Designing a minibinder for an Aquimarina STAS/SEC14 domain-containing protein

The target is a STAS/SEC14 domain-containing protein from Aquimarina, used here with this sequence: MITSYNLEFCDIDVYEDYTVARIHEGMITTPENLKVFLKLIDIHYKNKPFVYISHRIHSFSINPAIHAESSKIPNLIGIAVVSEDPLQKIQTQVEKVFFKKEFKHFTTIQEALVWKDEIIKKVAD

The starting minibinder has this sequence: SPPTPAEIAENRRLLREIKPYLIELLQNSATVEAVGDEMIVRIPNLVTGGITTLHFDMRAYGFTAKKTQELVDWLREEARRQ

Backbone model:
């Protein structure tokens, strides 16, 4: 882990080629939240490919159109959703329609990291 | 760019169509409320006991008729498999 941030709406752990974000209980994701995330991407990744891991251990509200906006981030090459909840798997499939790149559900962070390595390798080739 | 009024109206029509498929696929555990240009889907988290929410704001960028139709098609196919 390079560093971590404890923001009002989430906790973010930054790694070399991926982030792990935990949205706080009861938050509503907003365009302003995305703007904060864009600044962190510029600081830590610049143009380097990276994967965003949504570790969903809390309940929060999301507008799926935020994923369409996230698709515009050139070096965000994939989103992983990590949750043990079977309804979150179905919710993830709905959200996936709005993201133009790799978007996948896992039950563990470890599985998401294996997948992250696979898609980063593909982009490097 | 934000969707046009015509795109918002088509999105509203399409999203009303998916409501029964969403409820079925979410094991009849979710509630769906549609008011004006918004559809709110409240989904229990079966592990934590909390509530997550999908908020479909049809005025937001990214709600194109093409994307909404893709969602409808996927939900119909998934419900058929269940």
């Amino acid at each position: 882990m390079i560093t971590s941030y404890n923001l009002e709406f989430c906790d973010i752990d930054v790694y070399e080629d991926y982030t792990v974000a935990r949205i706080h209980e009861g938050m509503i994701t907003t365009p302003e939240n995305l703007k904060v995330f864009l600044k962190l991407i510029d600081i830590h990744y610049k143009n380097k490919p990276f994967v965003y891991i949504s570790h969903r251990i809390h309940s929060f509200s999301i507008n799926p159109a935020i994923h369409a906006e996230s698709s515009k981030i050139p070096n965000l090459i994939g989103i992983a959703v990590v949750s043990e909840d079977p309804l979150q798997k179905i919710q993830t499939q709905v959200e996936k329609v709005f993201f133009k790149k790799e978007f996948k559900h896992f039950t563990t962070i470890q599985e998401a990291l294996v997948w992250k390595d696979e898609i980063i390798k593909k982009v490097a080739d | 760019s934000p969707p046009t009024p015509a795109e918002i109206a088509e999105n509203r029509r399409l999203l009303r169509e998916i409501k029964p498929y969403l409820i079925e696929l979410l094991q009849n555990s979710a509630t769906v409320e549609a008011v004006g240009d918004e559809m709110i889907v409240r989904i229990p988290n079966l592990v934590t006991g909390g509530i997550t929410t999908l908020h479909f704001d049809m005025r937001a960028y990214g709600f194109t008729a093409k994307k909404t139709q893709e969602l409808v098609d996927w939900l119909r196919e998934e419900a058929r498999r269940q």

Every structure and binding outcome described here comes from computational prediction, and none has been measured.

What does H55L, in the binder's third strand, do to the starting design? Computed binding stays about the same, and the mutation is not kept. Both residues pair with target I62 through backbone hydrogen bonding, which needs no particular side chain. Leucine also rests against target N63, to no clear benefit here.

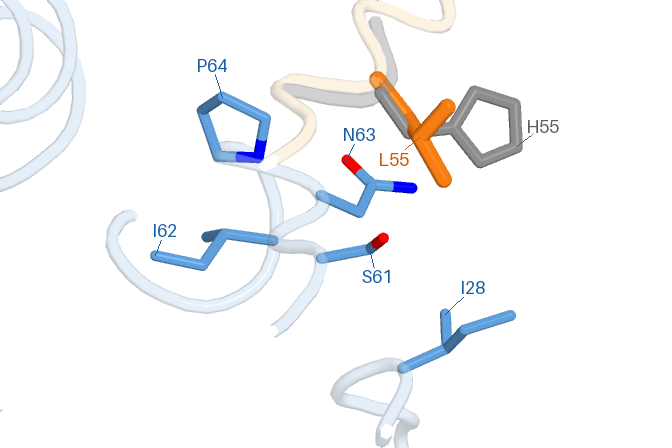
H55L beside target S61, I62 and N63, with the old side chain in gray, the new one in orange and target residues in blue. Throughout, dashed lines are the polar contacts of just the one model drawn; the text counts only contacts that most of the models share.

How does T52N, earlier in the same strand, fare? Computed binding goes up, making this the best design so far. Threonine hydrogen-bonds to target Q88 and Q91, whereas asparagine bonds to the backbone of target F60; both touch target S59. The longer amide side chain may help fasten the strand to the target loop it already pairs with.

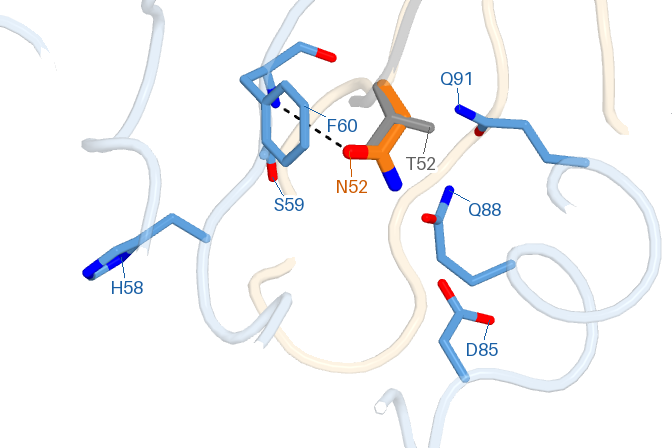
T52N with target S59, F60, Q88 and Q91.

With N52 in place, what comes of L46M+Y61F, in two binder loops? The predicted effect is positive, and both mutations are carried forward. Methionine retains the backbone hydrogen bond to target D85, though it lacks leucine's packing against D85, P86 and L87. Without its hydroxyl, the ring at binder position 61 moves from target N63 and A65 to E69. These contacts offer no obvious explanation, and neither mutation can be credited alone.

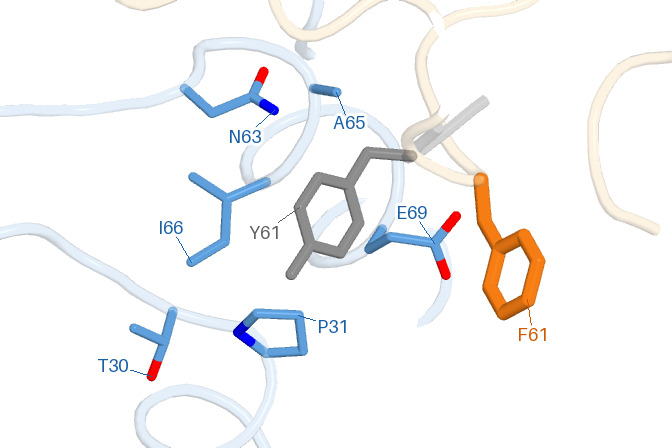
Y61F with target N63, A65 and E69.

What about N45S+H55F, in the second and third strands? The modelled interaction gets weaker, so the pair is dropped. Binder N45 hydrogen-bonds to target S59, which the shorter serine only grazes. Phenylalanine keeps the backbone pairing with target I62 and adds packing against S61 and N63. Losing the hydrogen bond is a plausible cost, but other contacts also shift and the two mutations are not tested separately.

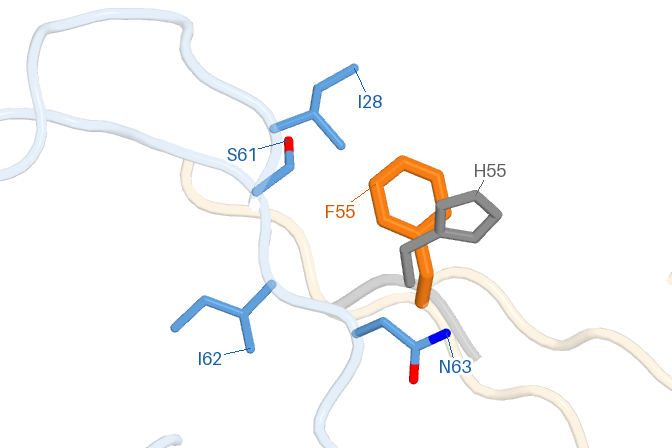
H55F with target I28, S61, I62 and N63.

What happens with L14K+F61N, which puts polar residues in the first helix and a loop? The modelled interaction gets stronger, and both join the best design so far. Neither residue at binder position 14 contacts the target consistently, and N61 lies against target E69 just as phenylalanine does. Removing exposed hydrophobic surface might help, but the contacts themselves do not explain the gain.

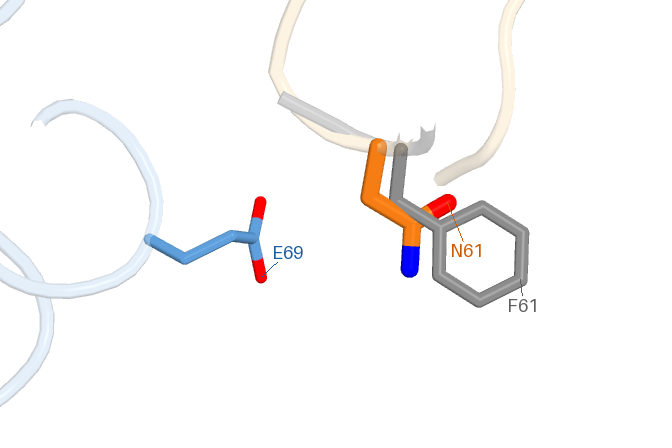
F61N next to target E69.

How does the design respond to H55S+N61H? Computed binding goes down, and neither mutation stays. Serine preserves the strand's backbone pairing with target I62, while histidine in the loop keeps touching target E69 and adds a hydrogen bond to it. The cause of the decline is unclear, which shows that an extra hydrogen bond does not guarantee a better prediction.

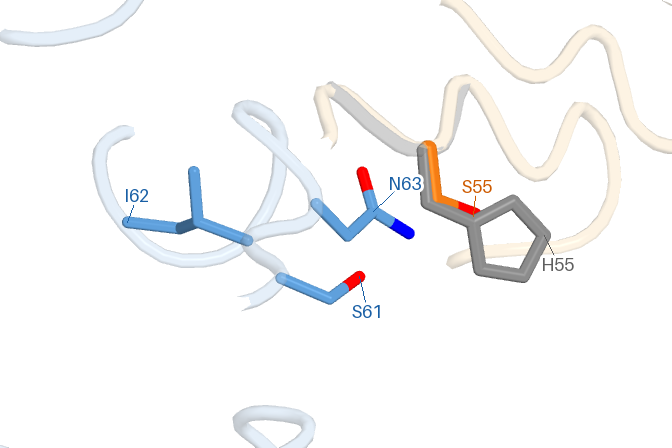
H55S with target S61, I62 and N63.

What is the effect of L26N, alone in the first helix? The predicted effect is negative, so leucine remains. Binder L26 sits against target I90, whereas asparagine makes only glancing contact with L87, I90 and Q91. Neighboring binder Q27 also loses its contact with I90, amid gains and losses elsewhere. A polar amide is probably a poor partner for this hydrophobic part of the target helix.

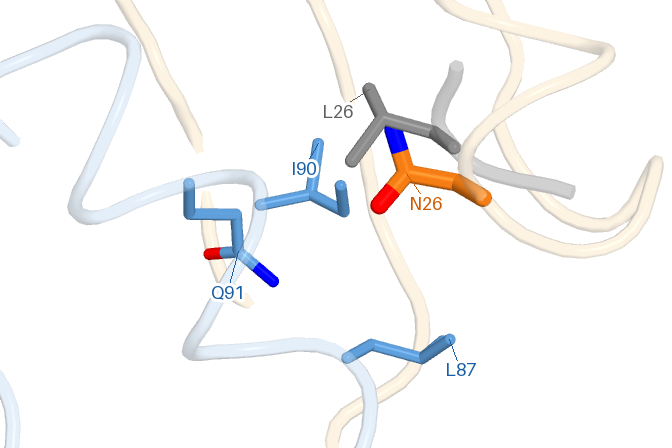
L26N with target L87, I90 and Q91.

Does N61D, which gives the loop a negative charge, make a difference? Computed binding is essentially unchanged, and N61 is retained. Aspartate lies against target E69 as asparagine does, now bringing like charges together. Repulsion might be expected, but water or movement of the loop may soften it.

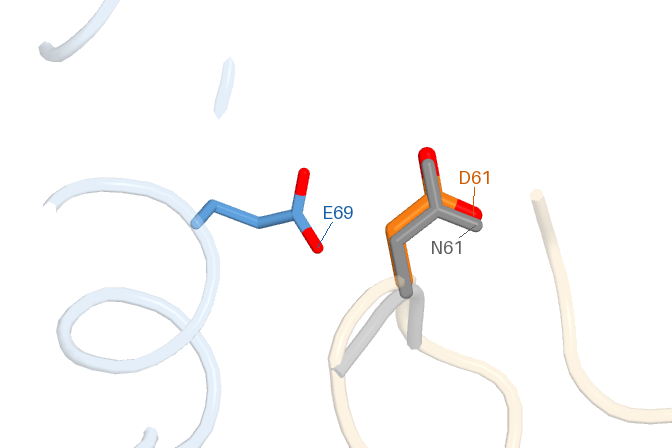
N61D next to target E69.

And what of positive charges in the loops, with M46K+N61R? The predicted effect is neutral, leaving the best design so far as it is. Lysine keeps the backbone hydrogen bond to target D85 but lacks the packing against D85 and P86 that methionine shows in the current model. Arginine touches target E69 without forming a salt bridge. Together with the previous trial, this suggests that charge at binder position 61 matters little.

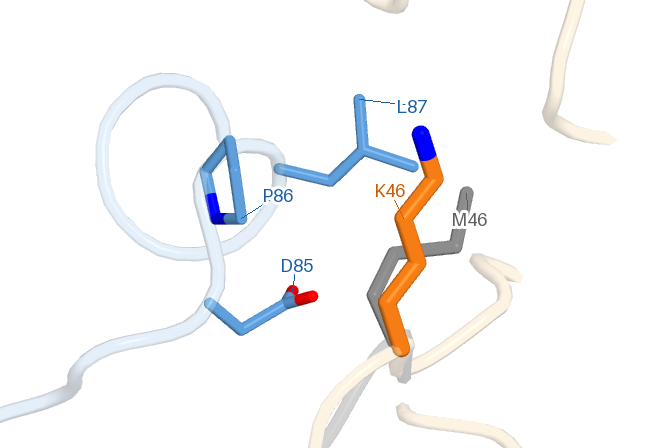
M46K with target D85, P86 and L87.

What does F63L do, a little further along from binder position 61? It weakens the modelled interaction and is set aside. Phenylalanine reaches both A65 and F98 on the target, while leucine reaches only F98. Binder M46 also loses contact with target P86. The larger ring seems better able to span the two hydrophobic target residues in this design.

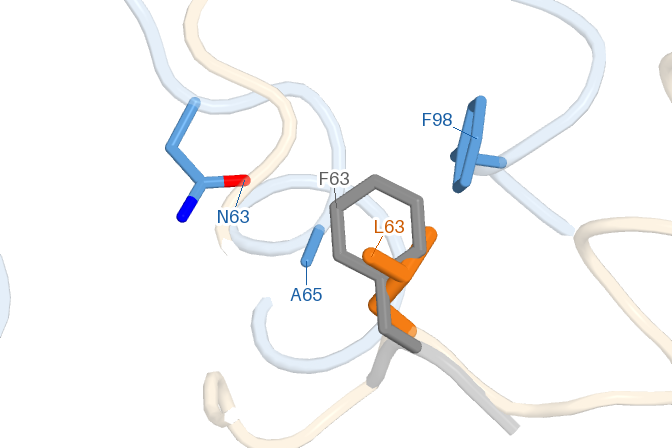
F63L with target N63, A65 and F98.

How does P44V+F56K, in the second and third strands, turn out? Computed binding falls sharply, and the pair is rejected. Before the change, binder P44 only brushes target D85 and L87, while F56 nestles against target P64 and F98. The variant cannot be placed reliably on the target, so its contacts are unknown. Putting a charged lysine into a hydrophobic patch is a likely cause, although replacing proline could also disturb the binder's backbone.

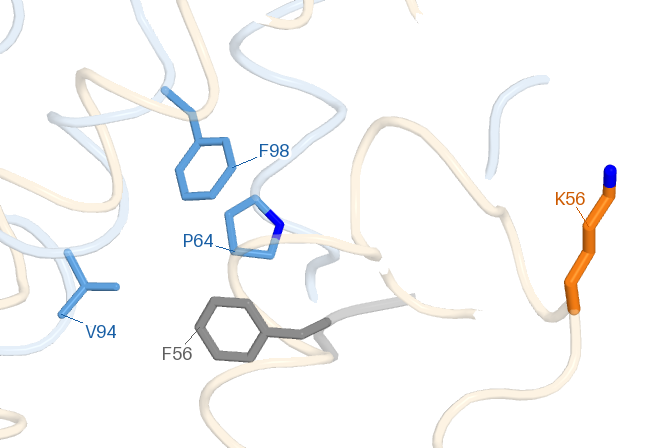
F56K, with the variant laid onto the earlier design's pose, beside target P64, V94 and F98.

What follows from V47R, in the loop facing target E84 and D85? The modelled interaction holds about steady, and valine stays. Arginine lies against the same two acidic residues as valine, with no salt bridge to either. Elsewhere, binder N52 gains contact with target Q88 and binder T48 loses it with target H58. Simply placing an opposite charge nearby brings no predicted advantage here.

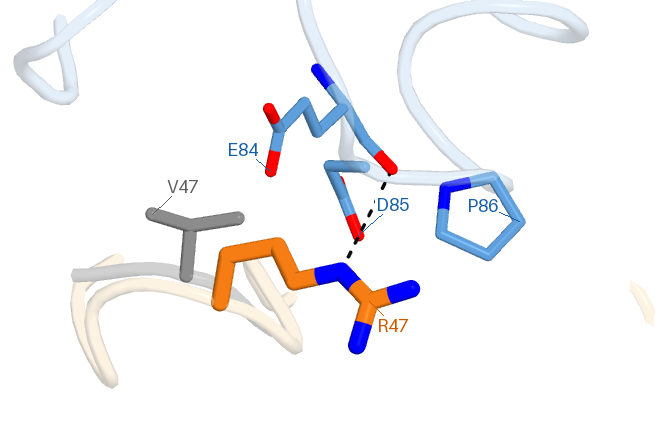
V47R with target E84, D85 and P86.

What does H55L do when made in the current design? This time computed binding goes up, and the mutation enters the best design so far. Leucine keeps the backbone pairing with target I62 and adds packing against both S61 and N63. The first helix also changes its contacts: binder K14 meets target V97 and F98, and binder E17 meets V97, while binder L26 leaves target I90 and Q27 leaves both L87 and I90. The gain could come from the local packing, the helix contacts or both. Since the same mutation is neutral in the starting design, its value appears to depend on the rest of the sequence.

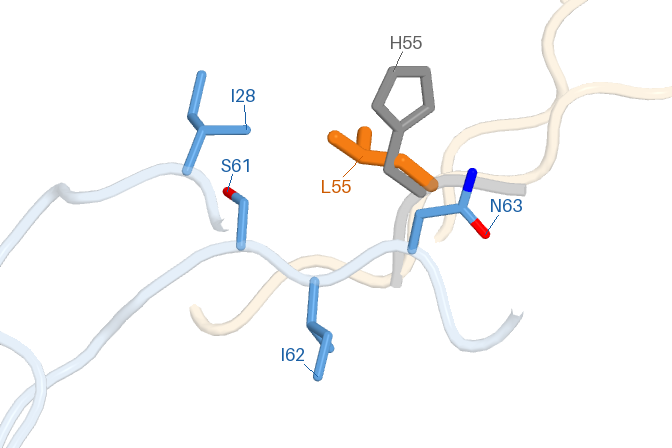
H55L with target I28, S61, I62 and N63.

What happens when E24D+L25A shortens two side chains in the first helix? The predicted effect is negligible, and the pair is not adopted. Aspartate touches target I90 as glutamate does, but alanine gives up most of leucine's contact with it. Binder N28 now reaches I90 and binder M46 reaches target L87, which may compensate.

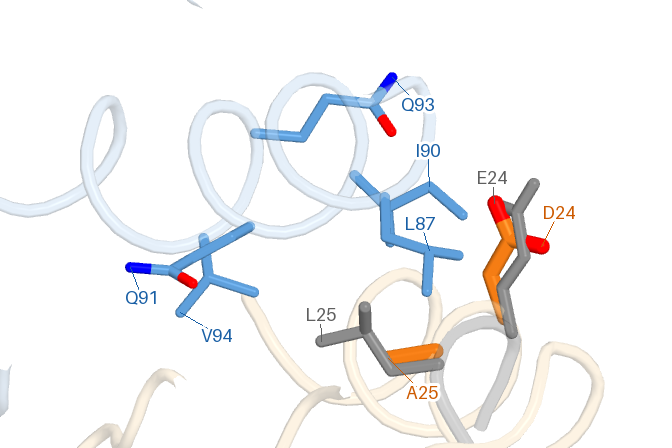
E24D+L25A with target L87, I90, Q93 and V94.

Where does E17R+M46L, in the first helix and a loop, lead? Computed binding remains about level, so E17 and M46 stay. Binder position 17 rests against target V97 with either charge, suggesting that the contact uses the side chain's carbon stem. Leucine keeps the backbone hydrogen bond and packing with target D85 and extends to P86 and L87, while binder N52 loses contact with target S59. That backbone bond is common to leucine, methionine and lysine at position 46.

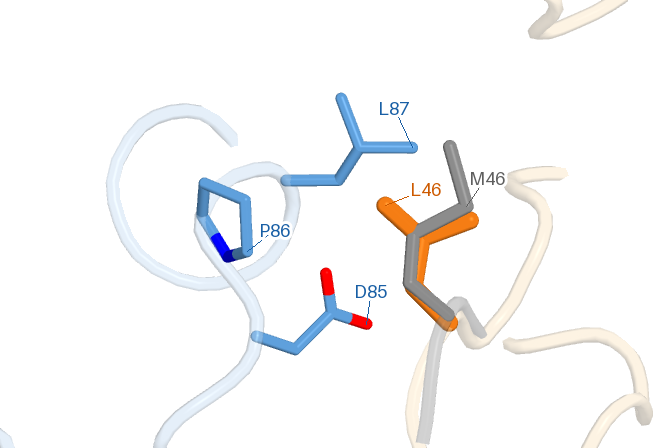
M46L with target D85, P86 and L87.

How do the smaller hydrophobic residues of V47A+F56L fare? The modelled interaction is about as strong as before, and neither is carried forward. Alanine in the loop loses valine's packing against target E84 and only skims D85. Leucine in the third strand still touches target P64 but no longer V94 or F98. An aromatic ring therefore seems dispensable at binder position 56, at least when the replacement is hydrophobic.

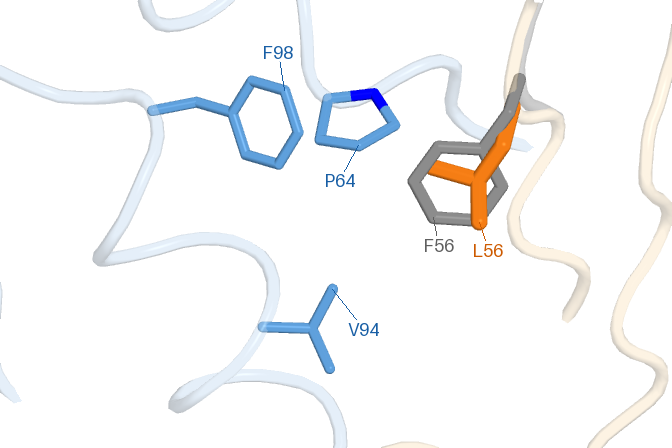
F56L with target P64, V94 and F98.

What does T53N+L55S do to the third strand? It leaves computed binding much the same, and the best design so far stands. Asparagine reproduces threonine's contacts, pairing through its backbone with target F60 and I62 and both touching and hydrogen-bonding to S61. Serine keeps the backbone pairing with I62 but loses leucine's packing against target S61 and N63. This cautions against attributing the earlier H55L gain to that packing alone.

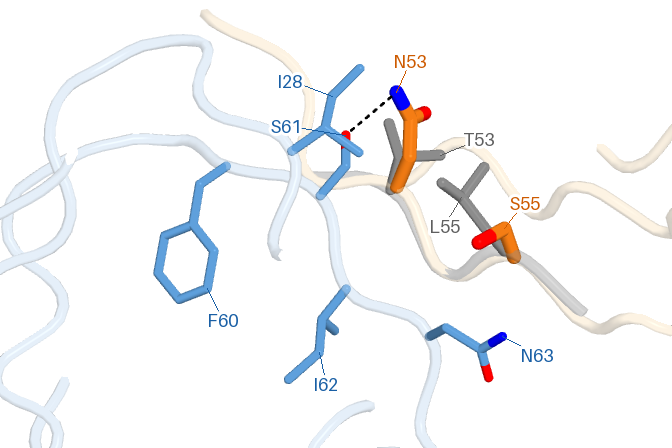
T53N+L55S with target F60, S61, I62 and N63.

What is the result of N45R+T53L, in the second and third strands? The predicted effect is negative, and both mutations are discarded. Arginine exchanges the hydrogen bond to target S59 for a salt bridge with target E25. Leucine still pairs with target I62 but loses the backbone pairing with F60 and the hydrogen bond to S61. The intervening binder loop rearranges its contacts too: G50 pairs with the backbone of target H58 and F60, while binder M46 loses its bond to target D85. The new contacts apparently do not make up for the original network, though neither mutation can be blamed alone.

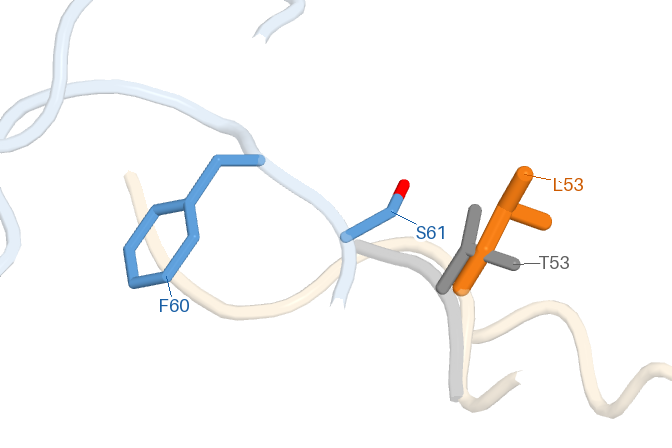
T53L with target F60 and S61.

The best design overall carries L14K+L46M+T52N+H55L+Y61N, and its computed binding is far better than that of the starting design. Its interface is predicted with confidence, and its sequence is: SPPTPAEIAENRRKLREIKPYLIELLQNSATVEAVGDEMIVRIPNMVTGGINTLLFDMRANGFTAKKTQELVDWLREEARRQ

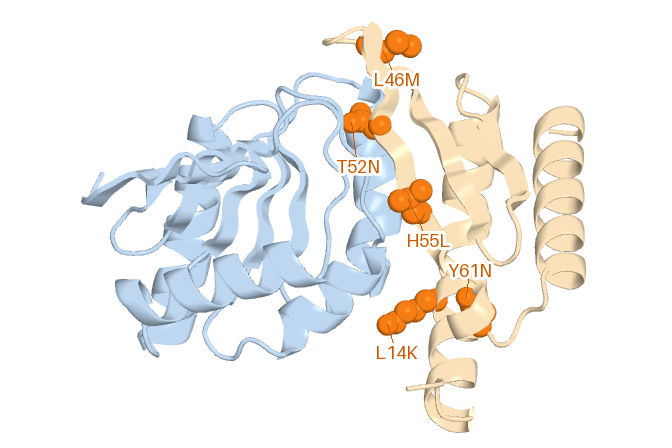
The whole final complex, with the target in pale blue, the binder in pale orange and the side chains that differ from the start as orange spheres.

The predictions favor a binder that lays a strand along the target's S59 to N63 loop, with the backbone of binder positions 53 and 55 supplying the pairing to target F60 and I62. Compact polar side chains suit the surroundings: asparagine at binder position 52 bonds to the backbone of target F60, asparagine at 45 to target S59, and threonine or asparagine at 53 to target S61. Leucine is favored at binder position 55, though its advantage depends on context. Binder position 46 holds target D85 through a backbone hydrogen bond and accepts several side chains.

The predictions also favor hydrophobic cover for target P64 and for the helix face bearing L87, I90, V94, V97 and F98. In the final model this comes largely from binder I43, L54 and F56 in the strands and I18, Y21, L22 and L25 in the first helix, although several of these are never varied. Binder L26 and F63 are also preferred to the replacements tried, even though neither is among the final contacts.

The changes to avoid, on these predictions, are a polar residue at binder position 26 and a smaller one at 63. Paired mutations also warn against a charge at 56 and against giving up the hydrogen bonds at 45 and 53. Adding positive charge opposite target E69, E84 or D85 brings no predicted gain in binding.